The binder is modelled against a broad surface of a polymerase nucleotidyl transferase domain-containing protein from Streptomyces. This surface takes in a helix with exposed nonpolar side chains, a neighbouring strand, and several loops that mix aromatic, polar and charged residues.

Target sequence, possibly one domain of the protein: MKRERATEMLHKMLDNLDAGSRPLDLVDEVYVFGSYARGALQPGDLDVAVIHRTDTEFTEHVVGALMYGRDPMAGMKRALKGSKRGFQFQFNQNDRLPEGSEPRLLWKRGDTRATAEERLQAMKADPDAGRAPRDAMIEQFDGLDRWIPLPIRIRLVELVDTGAIEISRIALTAADPTDPAAVAALGRRWKTDSPLHRAAAAAVRYTEDSGMSPPSLWVQGQPLDHRRNQYGADALWINLGWYHFDQLVFRLREGAQSLEVVRPTRTQPLHALHITVRDIAALAPL

Starting design, a 65-residue minibinder: MSEEKKKFYRKLIKGLRKKLAELQDEFLENLDDDKSDREKQDKFNSFSTAFREAIRFLEEKLENS

The predicted pose of the binder on its target:
Amino acid sequence: MKRERATEMLHKMLDNLDAGSRPLDLVDEVYVFGSYARGALQPGDLDVAVIHRTDTEFTEHVVGALMYGRDPMAGMKRALKGSKRGFQFQFNQNDRLPEGSEPRLLWKRGDTRATAEERLQAMKADPDAGRAPRDAMIEQFDGLDRWIPLPIRIRLVELVDTGAIEISRIALTAADPTDPAAVAALGRRWKTDSPLHRAAAAAVRYTEDSGMSPPSLWVQGQPLDHRRNQYGADALWINLGWYHFDQLVFRLREGAQSLEVVRPTRTQPLHALHITVRDIAALAPL
Amino acid sequence: MSEEKKKFYRKLIKGLRKKLAELQDEFLENLDDDKSDREKQDKFNSFSTAFREAIRFLEEKLENS
């Protein structure tokens, strides 16, 4: 879209936030990020991050929508954007907006319309910002950053920088486990032509080839052997496509480790990130 | 809150976790290798966040009762 149109869309969104009708009375902060925030003259989508509160009424609506497979955020999206197309919203998707995407605060609860207008006007156009190179952030993400959600990348880098965890990049070989019980267990969960089967099999084979002997091994949130299902220290969690990432830090605080298969695919090379704890005390309480 | 309500909330949390797991597996099974799936990924990320927020709210209700 043209930058002028994106700016007009943000002006209308600011009018809606200023009016503050339900559910926008729950919104605390709004950020712009991505190509518009970098100054692009032709942004692709208008990337907007929304931080909002929840209450009982909101949560009951969300639970109802989720249980019936409906978009739980449809009402808030409509209230923010009206009939305008081209927005990409992210709602409460981390403890903070990703700093590597250069998020810019647009609106904060308590702002006057004029204050929010000044913030919008400070987001300057930059003719050279058209297509910024992707930043892998750390070498372990090189070539994989497109398939690791930015909030996850930022959280992992924070944990590496504090010395809490180590990350090793693993090129997985597409091969079945040697243990017949493991082969049978995976075959009960996924058909052999499933990308999840291929990725799980490769990851389990890697644990065999590396000589790992975890007291419990978990694949996509379920124990591979139901008789070895203990939580806690030295457990190995194999996750496919960042399954249960919201629980990753909790498992690491228990002394577990994870093998994160970044993008389970049918045909492409499989890459995993092996995540181990270096300093359990540096893992902040939740 | 009553023990009956606590049991209901625990059952609801378990159901929400199971539903999220099913949606994630379905999402991963339907990714195309040869094109951008940004729109599918963003939709799944939004659903995933909503599930986590709802579960956290219910867990806080259980803890504070």

Every structure here is predicted, and every binding outcome is inferred from those predictions, not measured.

## Variant 1: Q24->E

If you make Q24->E in the binder's first helix, predicted binding goes up. The starting design cannot be placed reliably on the target, whereas E24 now rests against target Y243 and hydrogen bonds to H244. Glutamate and glutamine are nearly the same size, so the carboxylate probably makes the difference. The mutation is carried forward.

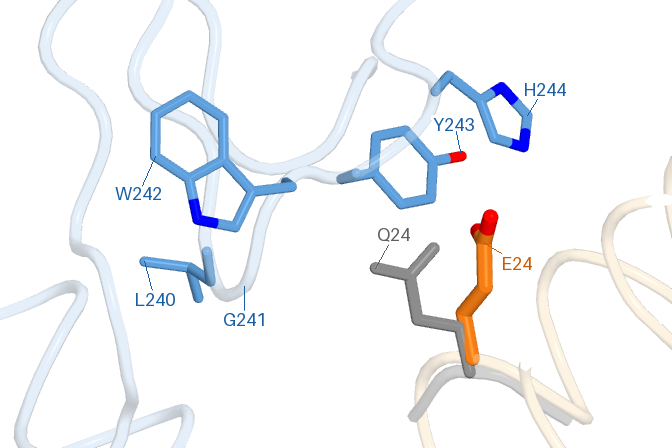
Q24->E near target Y243 and H244, with the old side chain gray, the new one orange and target residues blue. Here and below, any dashes link polar atoms that lie close in one sampled model; the discussion ignores those that don't recur across predictions.

## Variant 2: D42->M, R52->F, F57->M

If D42->M, R52->F and F57->M are tested together in the second helix, they should come out far behind the running best. Beforehand, D42 hydrogen bonds to target Q88, R52 grazes target D246, and F57 lies against target D55, T56 and T59. Afterwards, no reliable binding position emerges. Two charges and an existing aromatic contact change at once, so the cause cannot be assigned.

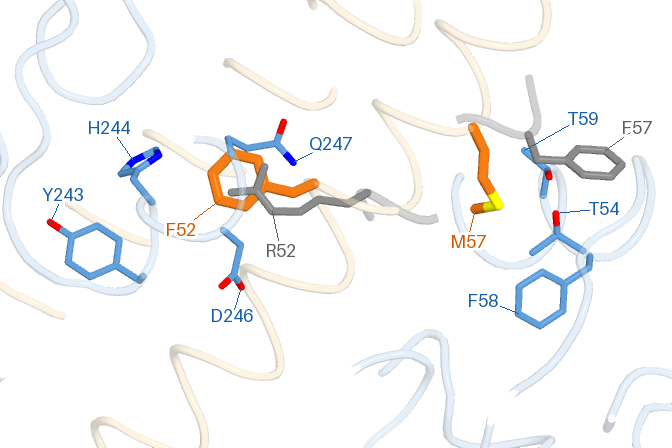
F57->M and R52->F with target T59, Y243, H244 and D246.

## Variant 3: L16->H

With L16->H in the first helix, the binder is predicted to underperform the running best by a wide margin. L16 sits against V63 on the target's exposed helix, and with histidine the complex has no dependable arrangement. A polar ring is probably a poor substitute for leucine on this nonpolar patch.

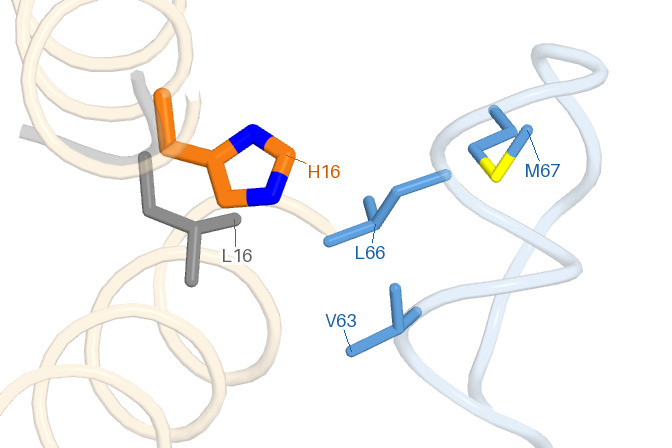
L16->H beside target V63, L66 and M67.

## Variant 4: F47->W

If F47->W is introduced in the second helix, the predicted verdict is a large improvement. Both rings cover the target loop of G69, R70, D71 and P72, and only phenylalanine reaches target L66. Binder A50 also leaves L66, and E24 stops leaning on target Y243. The broader indole may fit the loop better, though the contacts alone do not explain the gain. W47 joins E24 in the running best.

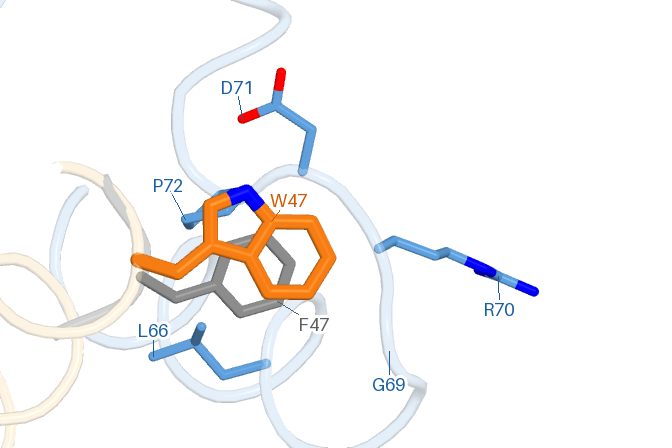
F47->W with target L66 and the loop from G69 to P72.

## Variant 5: N45->V

The binder with N45->V should bind less avidly than the running best. In the second helix, N45 only brushes target Q93. Valine makes fuller contact with it, while binder R52 loses a hydrogen bond to the backbone of target Y243. These small shifts offer no clear explanation, but closer packing is evidently not enough.

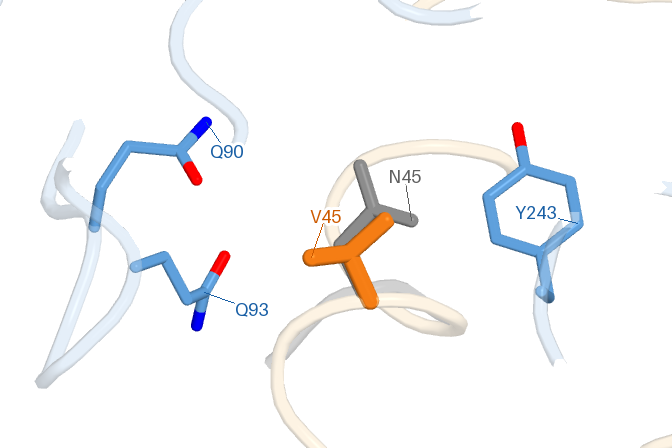
N45->V near target Q90, Q93 and Y243.

## Variant 6: K19->F

If you make K19->F in the first helix, predicted binding drops sharply. K19 lies against target M67, whereas phenylalanine finds no lasting partner. Binder L16 also loses M67 and T49 loses target N92, although E24 regains target Y243. Lysine's flexible hydrocarbon stem may follow the methionine in a way that a rigid ring cannot.

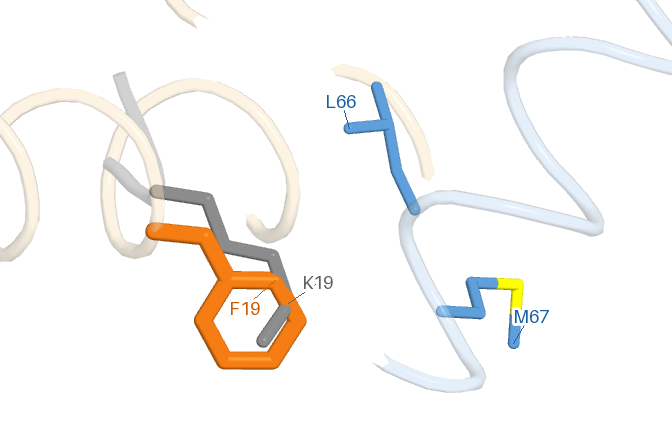
K19->F beside target L66 and M67.

## Variant 7: F44->M, N45->Y, T49->N

Tested together, F44->M, N45->Y and T49->N in the second helix should finish far behind the running best. M44 keeps the contact with target Y243, and Y45 reaches target P149 and W242. T49 touches target N92 and Q93, but N49 holds only Q93, adding a hydrogen bond. Binder E53 also loses its packing and hydrogen bond with N92. Releasing N92 may be the cost, though no single mutation is isolated.

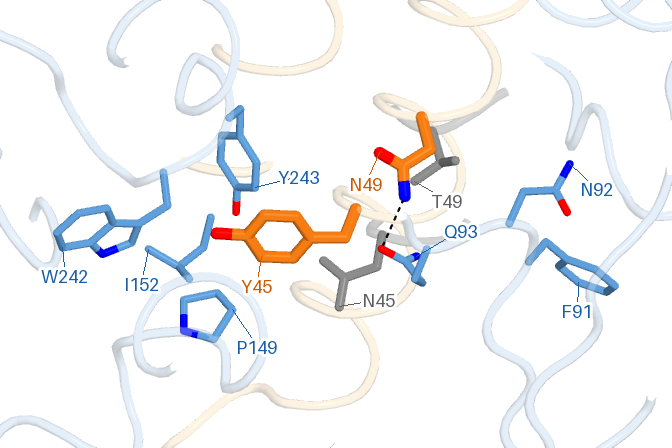
N45->Y and T49->N among target N92, Q93, P149 and W242.

## Variant 8: E24->F

With E24->F in place, the binder is expected to underperform the running best. The hydrogen bond to target H244 gives way to ring contacts with target G241 and Y243, and binder F27, L28 and F44 all come off Y243. The ring seems to displace its neighbours while giving up a useful polar interaction.

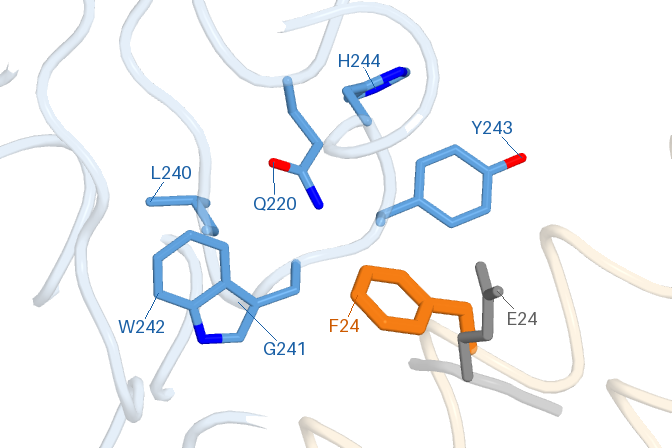
E24->F with target G241, Y243 and H244.

## Variant 9: E24->D

If E24->D is introduced, the computed verdict is impairment. Aspartate keeps the charge but is one methylene shorter, and it only skims target Q220, Y243 and H244, without the hydrogen bond. Taken with glutamine and phenylalanine, this suggests that the position needs both a carboxylate and enough length to deliver it.

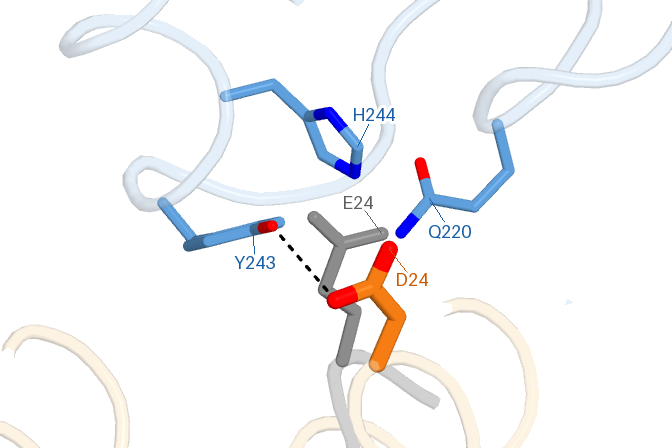
E24->D near target Q220, Y243 and H244.

## Variant 10: S46->E, A54->S, L58->Y

The binder with S46->E, A54->S and L58->Y, all in the second helix, should bind more avidly than the running best. Where serine makes only glancing contacts, E46 rests on target M73 and forms a salt bridge with K77, despite the nearby negative charge of target D71. Position 54 stays marginal, and Y58 trades a faint touch on target V63 for packing against T59.

Elsewhere, binder W47 and A50 gain target L66 and R52 pairs with target D246, while binder L12 and L16 lose target V63 and M67 respectively. The salt bridges are plausible contributors, but credit belongs to the set, and all three mutations are kept.

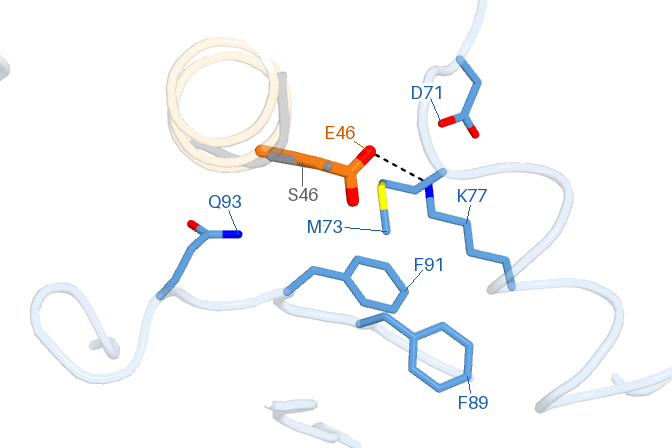
S46->E among target D71, M73 and K77.

## Variant 11: R52->K

If you make R52->K in the second helix, predicted binding stays about where it is. Lysine only grazes target D246, giving up the salt bridge and the hydrogen bond to the target Y243 backbone, but also arginine's close approach to positively charged target R96. Binder F27 and L28 leave Y243, D25 loses its hydrogen bond to target W190, and D33 gains target Q268. Reduced repulsion may offset the losses. R52 stays.

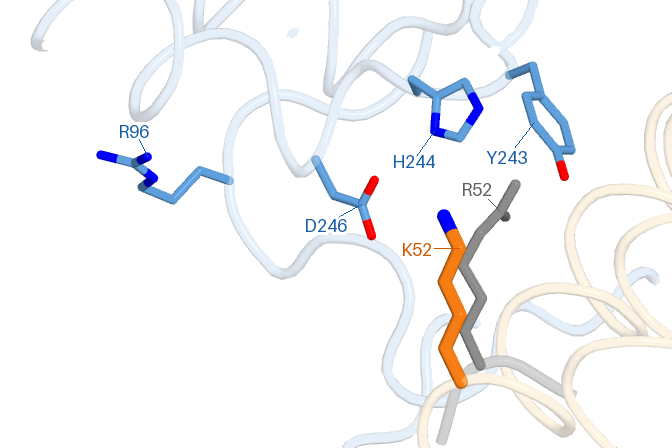
R52->K with target R96, Y243 and D246.

## Variant 12: A21->Q, N45->F, S48->A

If A21->Q, N45->F and S48->A are tested, they should come out roughly level with the running best. In the first helix, Q21 picks up faint contacts with target R189, Q220 and Q222. In the second, F45 merely brushes target Q93, and position 48 still has no steady partner. Binder E29 loses its salt bridge to target R266 without an evident net cost. None of the three is kept.

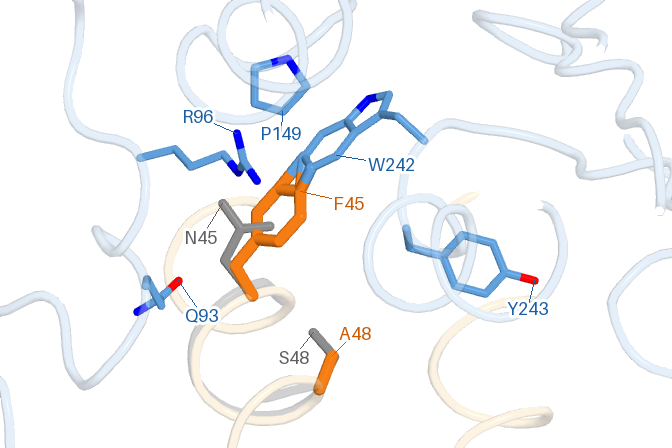
N45->F and S48->A near target Q93, R96 and Y243.

## Variant 13: Q41->E

With Q41->E in the second helix, the binder is predicted to roughly match the running best. A faint contact with target Y243 disappears, as does binder R52's hydrogen bond to that residue's backbone. Binder D33 meanwhile settles against target Q268 and bonds to its backbone. Position 41 appears peripheral, and Q41 is retained.

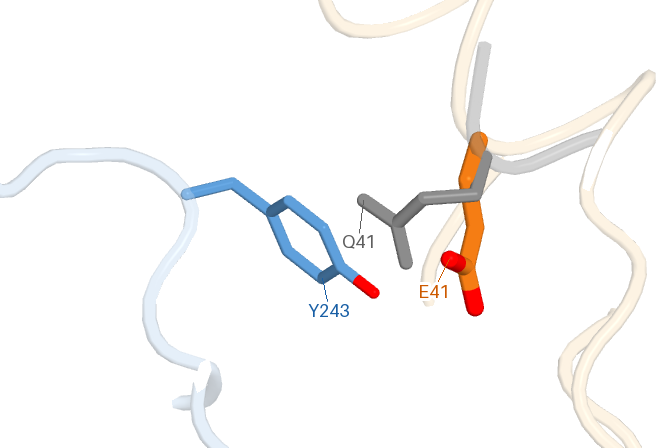
Q41->E beside target Y243.

## Variant 14: K35->V, R38->I, Q41->G

If K35->V in the binder's loop is introduced with R38->I and Q41->G in the second helix, the expected verdict is impairment. Position 35 still skims target R263, I38 gains target R146, and G41 loses the light touch on target Y243. Binder D25 lets go of target W190 and L196, and R52 of the Y243 backbone. Glycine may loosen the helix, but two positive charges vanish too, so the cause is unresolved.

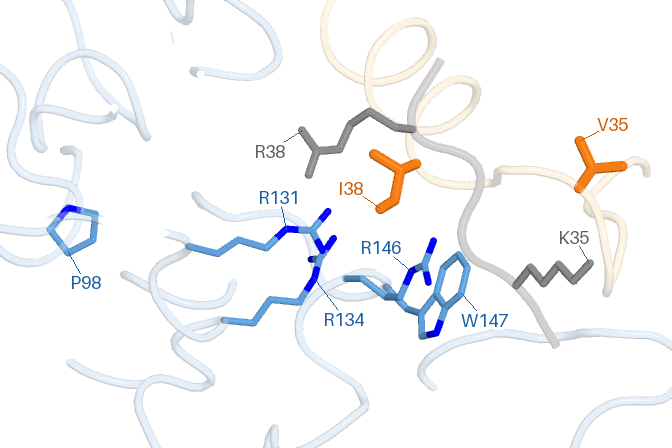
R38->I and K35->V with target R131, R134, R146 and W147.

## Variant 15: L28->Y, D33->E, N45->A

The binder with L28->Y, D33->E and N45->A should bind about as avidly as the running best. In the first helix, Y28 keeps target L196 and P264 and exchanges L240 and Y243 for P195 and G241. In the loop, E33 gives up aspartate's hydrogen bonds to target R266 and T267, while position 45 remains marginal. Binder E24 moves its hydrogen bond from target H244 to Q220 and gains L196, as D25 loses target W190 and L196. The rearrangements seem to balance, and the set is not adopted.

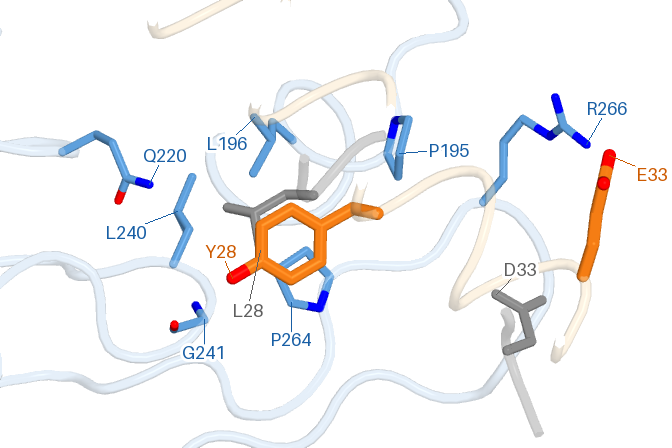
L28->Y and D33->E among target P195, L196, P264 and R266.

## Variant 16: E24->A, D32->S, E46->F

If you make E24->A, D32->S and E46->F, predicted binding falls steeply. A24 touches target Y243 but cannot replace the hydrogen bond to H244, and binder F27 and L28 leave Y243, with L28 gaining target G241. In the loop, S32 preserves the backbone hydrogen bond to target R263. F46 spreads across target D71, P72, M73, K77 and F91 but forfeits the salt bridge. Losing the glutamates probably outweighs the extra packing, though their shares cannot be separated.

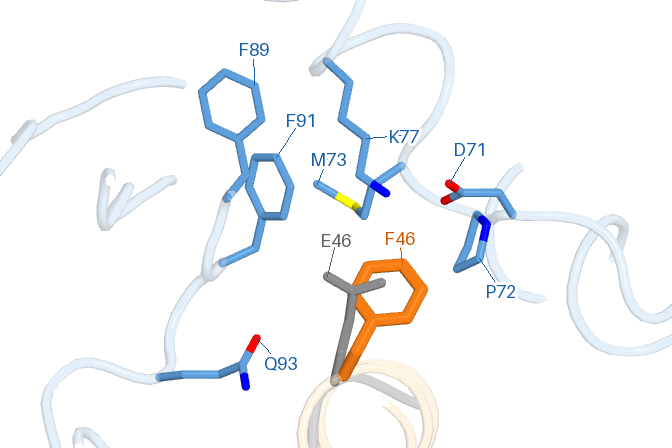
E46->F among target D71, P72, M73, K77 and F91.

## The overall best

Variant 10 is the overall best, predicted to be far better than the start. It carries Q24->E, S46->E, F47->W, A54->S and L58->Y.

Final sequence: MSEEKKKFYRKLIKGLRKKLAELEDEFLENLDDDKSDREKQDKFNEWSTAFRESIRFYEEKLENS

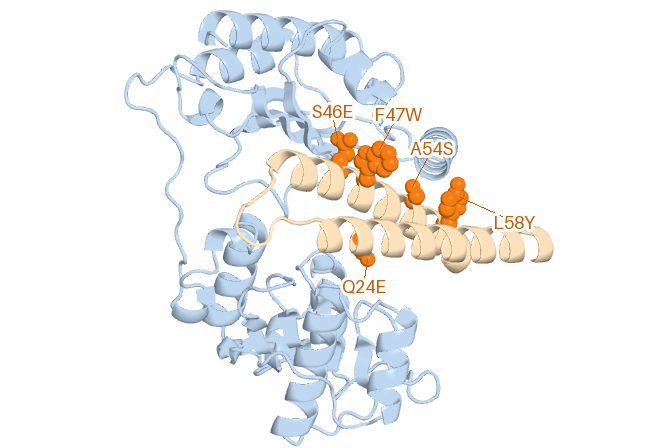
The whole final complex, with the target pale blue, the binder pale orange and side chains that differ from the start as orange spheres.

## What this target wants

On the first helix, the predictions favor leucine at 16 and lysine at 19 against target V63 and M67, and glutamate at 24 within reach of target H244. Binder D25, F27, L28 and E29 cover the region around target L196 and Y243, and loop residues 32 to 34 hydrogen bond along target R263 to Q268. Several of these latter contacts can shift without a net predicted cost.

On the second helix, they favor tryptophan at 47 over the target loop from G69 to P72, the largest gain from a single mutation. Glutamate at 46 facing target K77 and tyrosine at 58 on target T59 are supported only as part of a set. Binder T49 and E53 hold target N92, F57 covers target D55, T56 and T59, and position 52 accepts arginine or lysine.

The predictions disfavor histidine at 16, phenylalanine at 19, valine at 45, and a shorter or uncharged side chain at 24. Added nonpolar contact appears to be a poor trade for a well-placed carboxylate on this surface.